Antibody Fv variants against bacterial TrpR, YerC/YecD

The target was the bacterial protein TrpR, YerC/YecD: MKTQFLSNNKETKELRHAVLLLKNADEAARFFRDLLTPEEIREFGRRWSAAQLIDKGVSYRTVARQTGLSTATITRVARWLKKGMGGYALVLKRLKR

The starting Fv, numbered sequentially along its heavy (H:) and light (L:) chains, was: VH: QVQLQESGPGLVAPSQSLSITCTVSGFSLADYGVNWVRQPPGKGLEWLGMIYFDGETDYNSALKSRLSISKDNSKSQVFLKMNSLHTDDTARYYCARLRATHLEYWGQGTTLTVSS VL: DIVLTQSPASLSASVGETVTITCRASGNIGYLLAWYQQKQGKSPQLLVYYADNLADGVPSRFSGSGSGTQYSLKINSLQPDDFGSYYCQHSYGDSFTFGGGTKLEIK

The two are predicted to dock like this:
């Protein structure tokens, strides 16, 4: 069972700040490539894609087919979109303008 | 196209168990999850829980010990079961389909009265 | 858990008027706020999601606004068909929580 609160230790605060310093897609690509493994980047990209598709009302089996994620991972994305910390919903709202 | 319709016993005695069925059409339960919400007479809405497309469930923590949600994909049916009924469980019961964070499609609701 | 407090609890207004209903959250819910309309004897219907996005088919005279802990639903040029109850809802954290409702009666 995940808690509702973010970790506030020094390392995680500094990471959040580093993300806020990225000014464009190229800078984000370079930073995430250095920070994460290729497998992690692909997985996170697929999860974000799944959140967007779920927000559009796409069926979960279609989300699985389009993203290649397992049903367990899609349910996790859906659960966190619905009742997580609001991070997915915040960004989804900003994409809609 | 998307439709949800609840059916249940109407009247049940206290301490008994409830079973309400949500029958869906226009979509598959293998593709989407379903939520349960109730509304006591003259009062507001209370979320009860949901079942995800893959069969995982989440429940309102205040009611979790008495609730069970299950489904049969081949029959297009979702089942709400509630034990140890009290008169405070008298309400209109709805099923609804979630989109992201909000309930987009609702059934018409079915009334349950818990009375001797 | 984050509690939603709606005000007013009831409201009377004339056709053609503009009304505003408010929803206050006991903590920051990050735009995770929806509005539902429930006409007497009917099931709820989604009006607004993500605080200010109109659901499909909802007339543009409805609008949502707000952020953080303060949210509003505005109905411009009130029509006879708009009477009923209005509920706010958040899904922040580990639950769906509804406000207590606002009953709108047309004079």
């Amino acid at each position: 069972m995940k808690t509702q609160f973010l970790s506030n230790n020094k390392e995680t605060k500094e990471l959040r700040h580093a993300v806020l310093l990225l000014k464009n897609a190229d800078e984000a690509a370079r930073f995430f490539r250095d920070l994460l493994t290729p497998e992690e980047i692909r997985e996170f990209g697929r999860r974000w894609s799944a959140a967007q598709l779920i927000d559009k009302g796409v069926s979960y089996r279609t989300v699985a087919r389009q993203t290649g994620l397992s049903t367990a991972t899609i349910t996790r994305v859906a659960r966190w979109l619905k009742k997580g910390m609001g991070g997915y919903a915040l960004v989804l709202k900003r994409l809609k303008r | 196209q998307v439709q949800l319709q609840e059916s249940g016993p109407g009247l049940v005695a206290p301490s008994q168990s409830l079973s309400i069925t949500c029958t869906v059409s226009g979509f598959s339960l293998a593709d989407y999850g379903v939520n349960w919400v109730r509304q006591p007479p003259g009062k507001g809405l209370e979320w009860l829980g949901m079942i995800y497309f893959d069969g995982e469930t989440d429940y309102n923590s205040a009611l979790k010990s008495r609730l069970s949600i299950s489904k049969d994909n081949s029959k297009s049916q979702v089942f709400l079961k509630m034990n140890s009924l009290h008169t405070d469980d008298t309400a209109r019961y709805y099923c609804a389909r979630l989109r992201a964070t909000h309930l987009e499609y609702w059934g018409q609701g079915t009334t349950l009265t818990v009375s001797s | 858990d984050i509690v939603l407090t709606q005000s007013p609890a009831s409201l009377s207004a004339s056709v053609g008027e503009t009304v505003t209903i408010t929803c206050r959250a006991s903590g920051n819910i990050g735009y995770l706020l929806a509005w539902y309309q429930q006409k007497q004897g009917k099931s709820p219907q989604l009006l607004v999601y993500y605080a200010d996005n109109l659901a499909d088919g909802v007339p543009s005279r409805f609008s949502g606004s707000g952020s953080g802990t303060q949210y509003s639903l505005k109905i411009n040029s009130l029509q006879p068909d708009d009477f009923g109850s209005y509920y706010c809802q958040h899904s922040y954290g580990d639950s769906f929580t509804f406000g207590g409702g606002t009953k709108l009666e047309i004079k």

Every structure and binding outcome described here was computationally predicted, not measured.

The first variant swapped H:phenylalanine 53 to tryptophan and L:glycine 93 to glutamine. It ranked higher than the start and became the incumbent. H:Phe53 had lain against target Tyr60, Thr71, Ile74 and Thr75; the larger indole reached Arg61 too and hydrogen-bonded to Thr75. L:Gln93 kept the glycine's backbone bond to target Gly84, added one to Lys83 and leaned on Met85. Either swap could have supplied the gain.

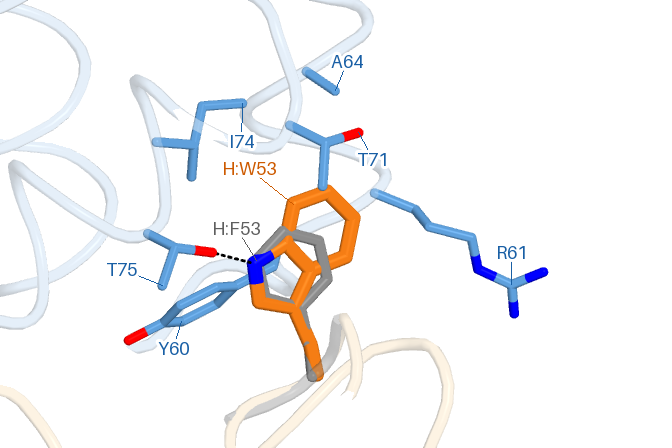
H:phenylalanine 53 to tryptophan beside target Tyr60, Arg61, Ile74 and Thr75, with the old side chain gray, the new orange and the target blue. In every panel, a dashed line is a polar contact in that particular model; the description keeps to bonds found in a majority of the models.

Next came H:tyrosine 52 to arginine, H:aspartate 58 to phenylalanine and L:tyrosine 49 to serine. The variant ranked far lower, with no reliable model of the complex. H:Tyr52 had rested on target Thr75, Ala78 and Arg79, and H:Asp58 had paired with Arg79, Lys82 and Lys83, whereas framework L:Tyr49 only grazed Lys96. Adding a cation and removing an anion beside so basic a patch was probably costly.

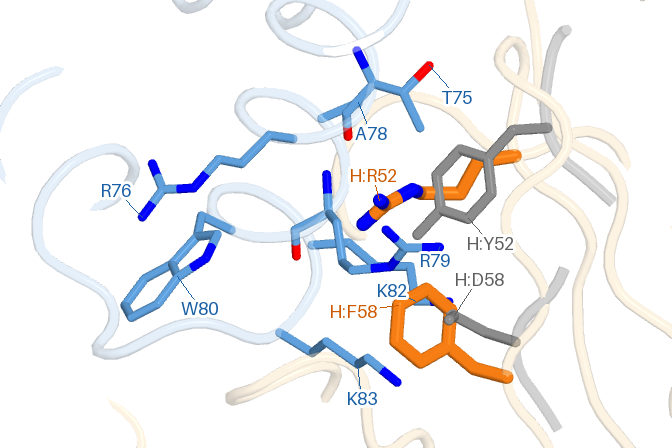
H:tyrosine 52 to arginine and H:aspartate 58 to phenylalanine, overlaid on the incumbent's pose near target Arg79, Lys82 and Lys83.

Swapping H:tryptophan 53 to threonine, H:leucine 98 to glutamine and L:asparagine 53 to glutamine greatly reduced predicted binding and left the docking uncertain. Threonine could hardly cover the indole's footprint, and glutamine put a polar group where H:Leu98 had lined target Lys82. L:Asn53, at the fringe near Lys93 and Lys96, seemed a less likely cause.

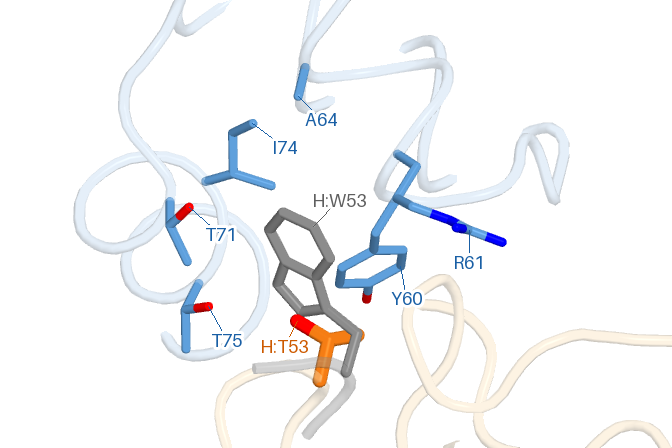
H:tryptophan 53 to threonine, overlaid on the incumbent's pose near target Tyr60, Ile74 and Thr75.

H:serine 28 to valine with L:tyrosine 50 to phenylalanine ranked far lower and yielded no dependable structure. H:Ser28 had merely brushed target Arg61, but L:Tyr50 had lain along Ala89, Lys93 and Lys96 and hydrogen-bonded to Asp55. Phenylalanine lacks the hydroxyl for that bond, a plausible though unisolated explanation.

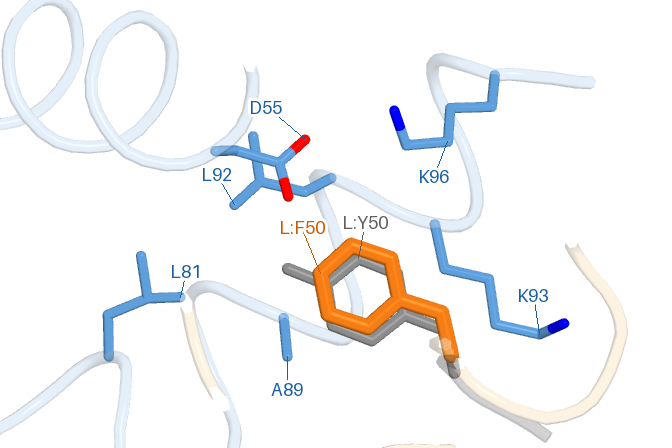
L:tyrosine 50 to phenylalanine, overlaid on the incumbent's pose near target Asp55, Ala89 and Lys93.

H:tryptophan 53 to leucine and L:phenylalanine 96 to tyrosine were together predicted to weaken binding sharply, and the Fv could not be placed with confidence. Leucine, though hydrophobic, offered neither a broad ring nor a donor for target Thr75. The other swap added a hydroxyl to a ring that had sat against Lys82.

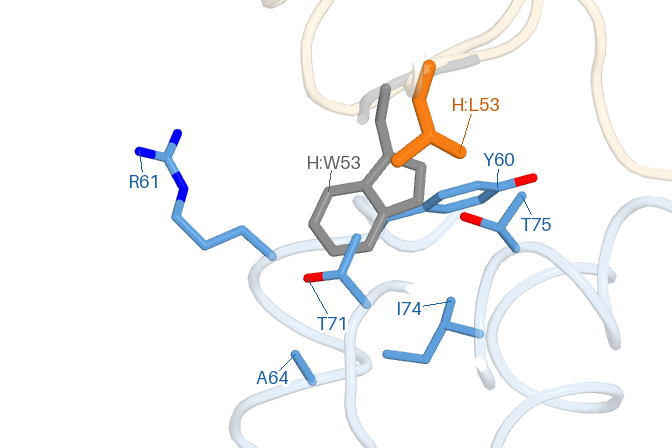
H:tryptophan 53 to leucine among target Tyr60, Arg61, Ile74 and Thr75.

With H:aspartate 31 to tryptophan and H:tryptophan 53 to serine, predicted binding was greatly reduced and no convincing complex emerged. H:Asp31 had touched target Ser59, bonded backbone to backbone with Tyr60 and formed a salt bridge with Arg61. The pair removed both that charge and the neighbouring ring, probably undermining this whole patch.

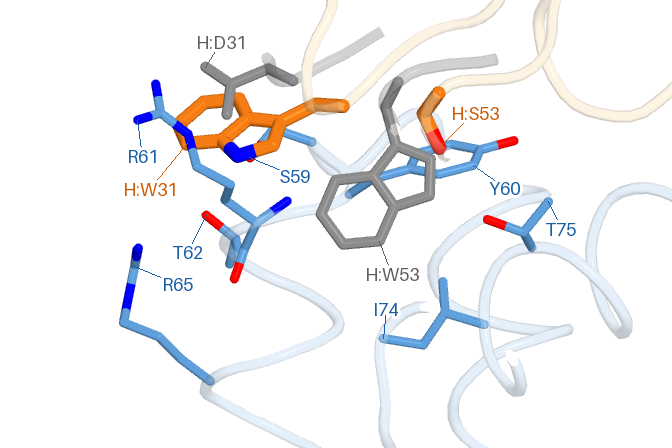
H:aspartate 31 to tryptophan and H:tryptophan 53 to serine, overlaid on the incumbent's pose near target Ser59, Tyr60 and Arg61.

A variant combining H:tyrosine 52 to arginine, H:aspartate 58 to asparagine and H:alanine 100 to threonine ranked far lower, its orientation unresolved. Asparagine preserved the aspartate's shape but not its charge, so the basic patch around target Arg79 again faced an extra cation and a missing acid. Threonine may also have crowded Leu81, which H:Ala100 had contacted.

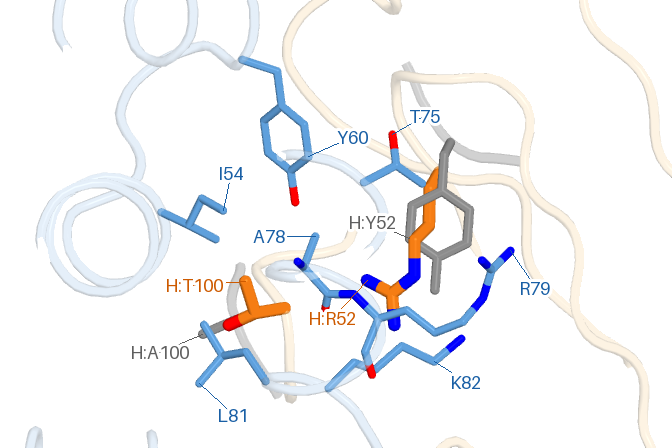
H:tyrosine 52 to arginine and H:alanine 100 to threonine, overlaid on the incumbent's pose near target Ala78, Arg79 and Leu81.

H:aspartate 58 to glutamate with L:phenylalanine 96 to tyrosine left predicted binding essentially unchanged, and the incumbent stayed. The longer acid kept the salt bridges to target Arg79, Lys82 and Lys83, and L:Tyr96 still lay against Lys82. L:Ser91 and L:Asp94 made new contacts with Lys83, to no net benefit. Tolerance of L:Tyr96 here pointed to H:Leu53 as the problem in their earlier pairing.

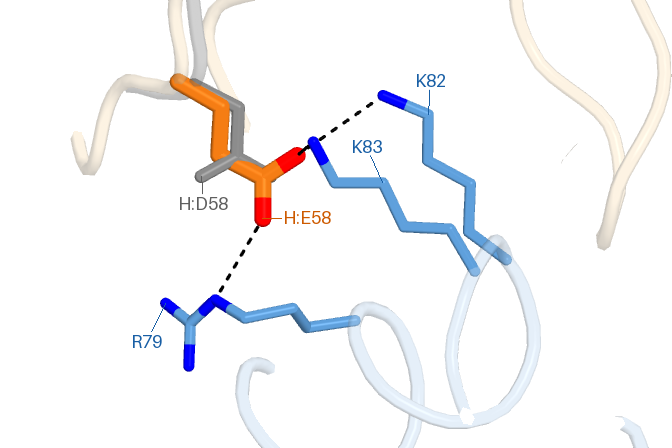
H:aspartate 58 to glutamate facing target Arg79, Lys82 and Lys83.

Swapping H:serine 28 to threonine and L:tyrosine 92 to histidine was predicted to weaken binding. H:Thr28 gained a hydrogen bond to target Arg61 and L:His92 still met Met85, but H:Thr101 lost touch with Leu81. The smaller, more polar imidazole may have suited methionine less well, although the contacts gave no clear explanation.

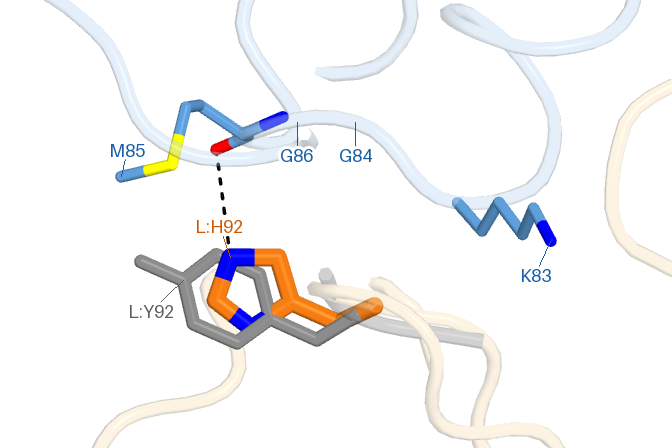
L:tyrosine 92 to histidine beside target Gly84 and Met85.

L:tyrosine 49 to serine, now with L:serine 91 to arginine, ranked far lower and gave no trustworthy docking. L:Ser91 had hydrogen-bonded to the backbone of target Lys82, where a long cation would probably be crowded and repelled. Loss of the peripheral L:Tyr49 could not be excluded as a cause, since both variants lacking it had fared badly.

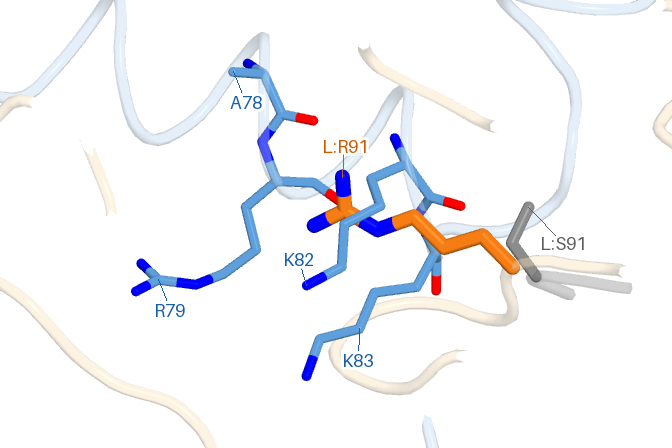
L:serine 91 to arginine, overlaid on the incumbent's pose near target Arg79, Lys82 and Lys83.

Predicted binding was reduced by L:tyrosine 92 to glycine with L:phenylalanine 96 to methionine. Glycine gave up the contact with target Met85, and methionine only skimmed Lys82, where the ring had sat firmly. L:Gln93 also lost its backbone bond to Gly84, and L:Asp94 its bond to Thr3, suggesting that the aromatics helped seat this loop.

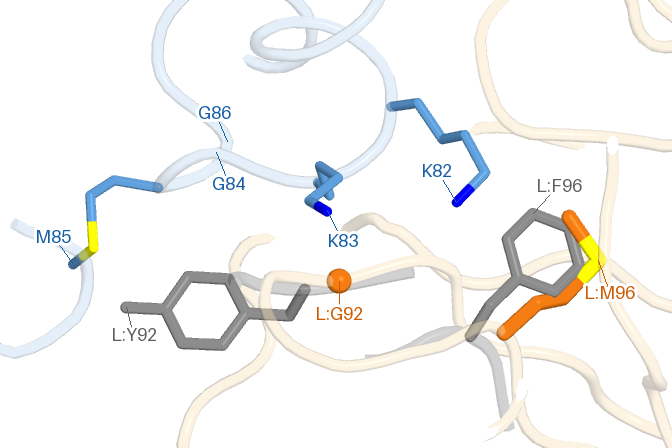
L:tyrosine 92 to glycine and L:phenylalanine 96 to methionine near target Lys82 and Met85.

H:alanine 30 to tryptophan with L:phenylalanine 96 to tyrosine ranked higher and became the incumbent. Each kept its target partner, Arg61 and Lys82 respectively, but an indole offers arginine far more surface than a methyl does. H:Asn35 gained a hydrogen bond to Lys82, L:Ser91 met Lys83 and L:Gln93 met Thr3, while L:Leu32 let go of Ala89 and L:Asp94 of Thr3. The earlier neutral result with L:Tyr96 hinted that the tryptophan mattered, but neither was tested alone.

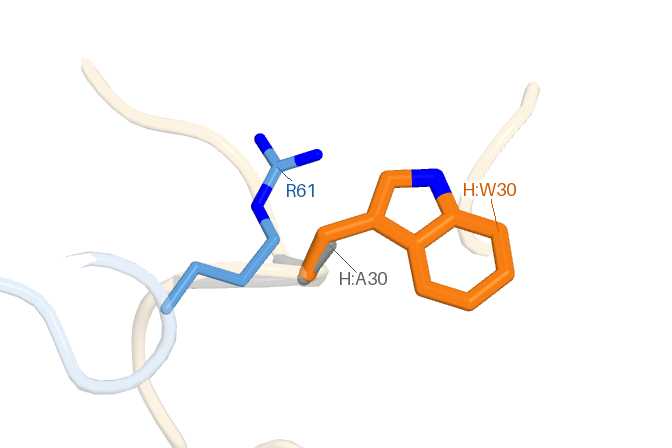
H:alanine 30 to tryptophan beside target Arg61.

Predicted binding improved with H:leucine 98 to isoleucine, L:leucine 32 to valine and L:serine 95 to glutamine, and all were carried forward. H:Ile98 maintained hydrophobic contact with target Lys82, L:Val32 drew back from Gly86, and L:Gln95, like the serine, scarcely reached Lys83. Elsewhere H:Trp47 settled against Lys82 and L:Gln93 regained a backbone bond to Lys83. The benefit may thus have come from better overall seating.

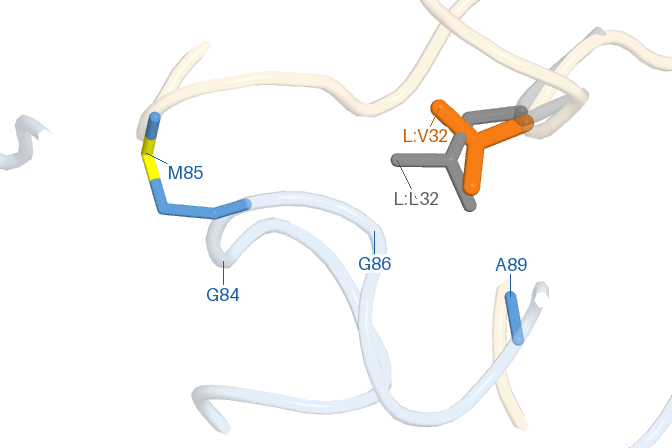
L:leucine 32 to valine near target Gly86 and Ala89.

H:tryptophan 53 to valine with L:aspartate 94 to glutamine ranked far lower. Of the indole's target partners, valine retained only Tyr60, and H:Glu56 lost contact with Thr75. L:Gln94 kept the backbone bonds to Lys83 and reached Phe5, but forfeited the salt bridge to Lys83. Both sides of the interface had given something up, so the cost could not be apportioned.

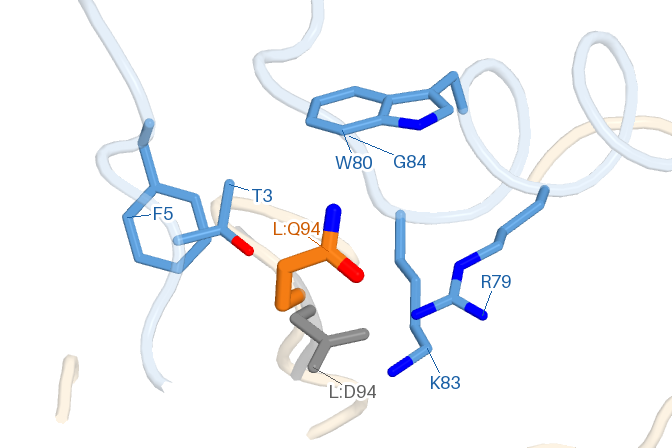
L:aspartate 94 to glutamine near target Phe5 and Lys83.

H:tyrosine 52 to lysine with H:aspartate 58 to glutamate was predicted to weaken binding severely, leaving no credible complex. H:Asp58, by now paired only with target Lys83, kept its charge through a swap tolerated earlier. Suspicion therefore fell on the lysine, which, like arginine before it, replaced the ring on Thr75 and Ala78 with a cation beside Arg79.

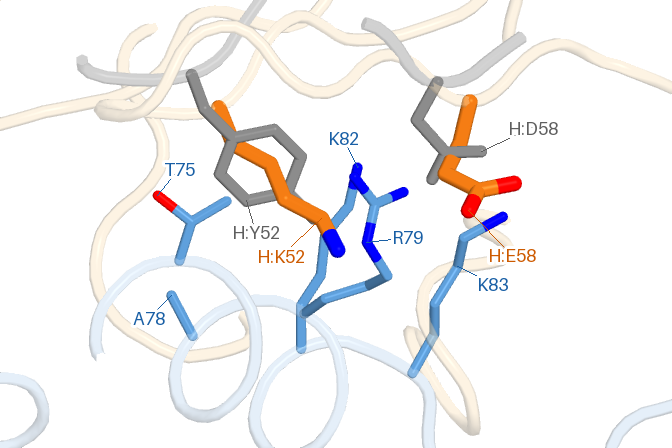
H:tyrosine 52 to lysine and H:aspartate 58 to glutamate, overlaid on the incumbent's pose near target Thr75, Arg79 and Lys83.

H:aspartate 31 to phenylalanine and L:asparagine 53 to tryptophan ranked far lower, with the binding mode undetermined. An aromatic again displaced the acid paired with target Arg61, this time with H:Trp53 intact. That suggested the salt bridge mattered, though a bulky indole near Lys93 and Lys96 could also have interfered.

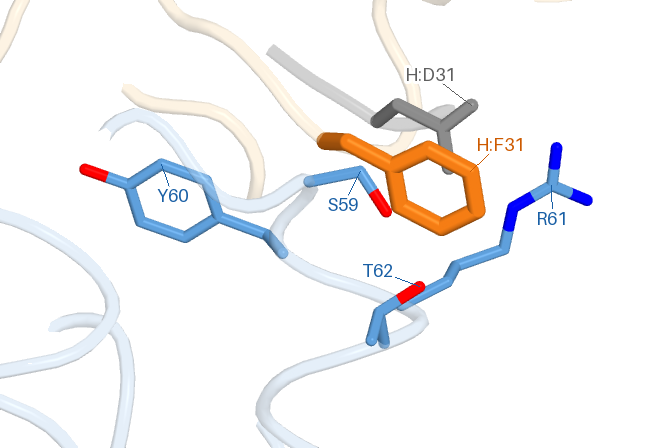
H:aspartate 31 to phenylalanine, overlaid on the incumbent's pose near target Ser59, Tyr60 and Arg61.

The best design carried H:Trp30, H:Trp53, H:Ile98, L:Val32, L:Gln93, L:Gln95 and L:Tyr96. It ranked far higher than the start, with a confidently modelled interface, and its sequence was: VH: QVQLQESGPGLVAPSQSLSITCTVSGFSLWDYGVNWVRQPPGKGLEWLGMIYWDGETDYNSALKSRLSISKDNSKSQVFLKMNSLHTDDTARYYCARIRATHLEYWGQGTTLTVSS VL: DIVLTQSPASLSASVGETVTITCRASGNIGYVLAWYQQKQGKSPQLLVYYADNLADGVPSRFSGSGSGTQYSLKINSLQPDDFGSYYCQHSYQDQYTFGGGTKLEIK

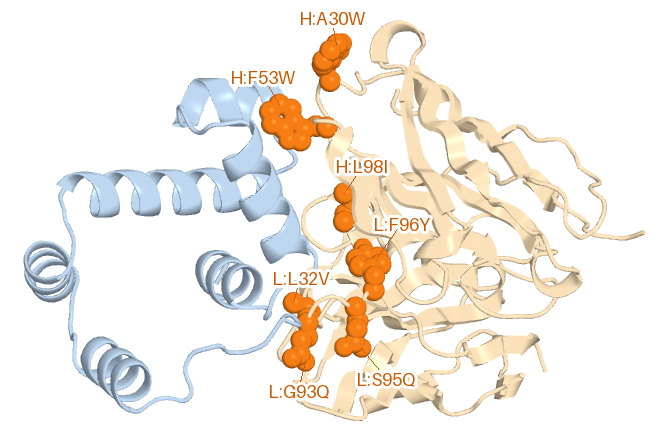
The whole final complex, with the target pale blue, the Fv pale orange and side chains differing from the start as orange spheres.

Overall, the predictions favored acids facing the target's basic residues, with aromatic rings alongside. Around target Tyr60, Arg61 and Thr75, that meant H:Asp31, H:Trp30 and a large aromatic at H:53. Toward Arg79 and Lys83, it meant H:Tyr52, either acid at H:58, and L:Asp94. Target Lys82 was best enclosed by H:Trp47, H:Met50, a branched hydrophobe at H:98 and an aromatic at L:96, with hydrogen bonds from H:Asn35 and the small L:Ser91. L:Tyr92 and L:Gln93 covered Met85, and L:Tyr50 supplied a hydroxyl for Asp55.

The predictions disfavored cations at H:52 or L:91, small or aliphatic residues at H:53, and loss of the acids or of the L:Tyr50 hydroxyl. Since every swap was made in combination, these preferences remained inferences, firmest at H:52 and H:53, where several variants agreed.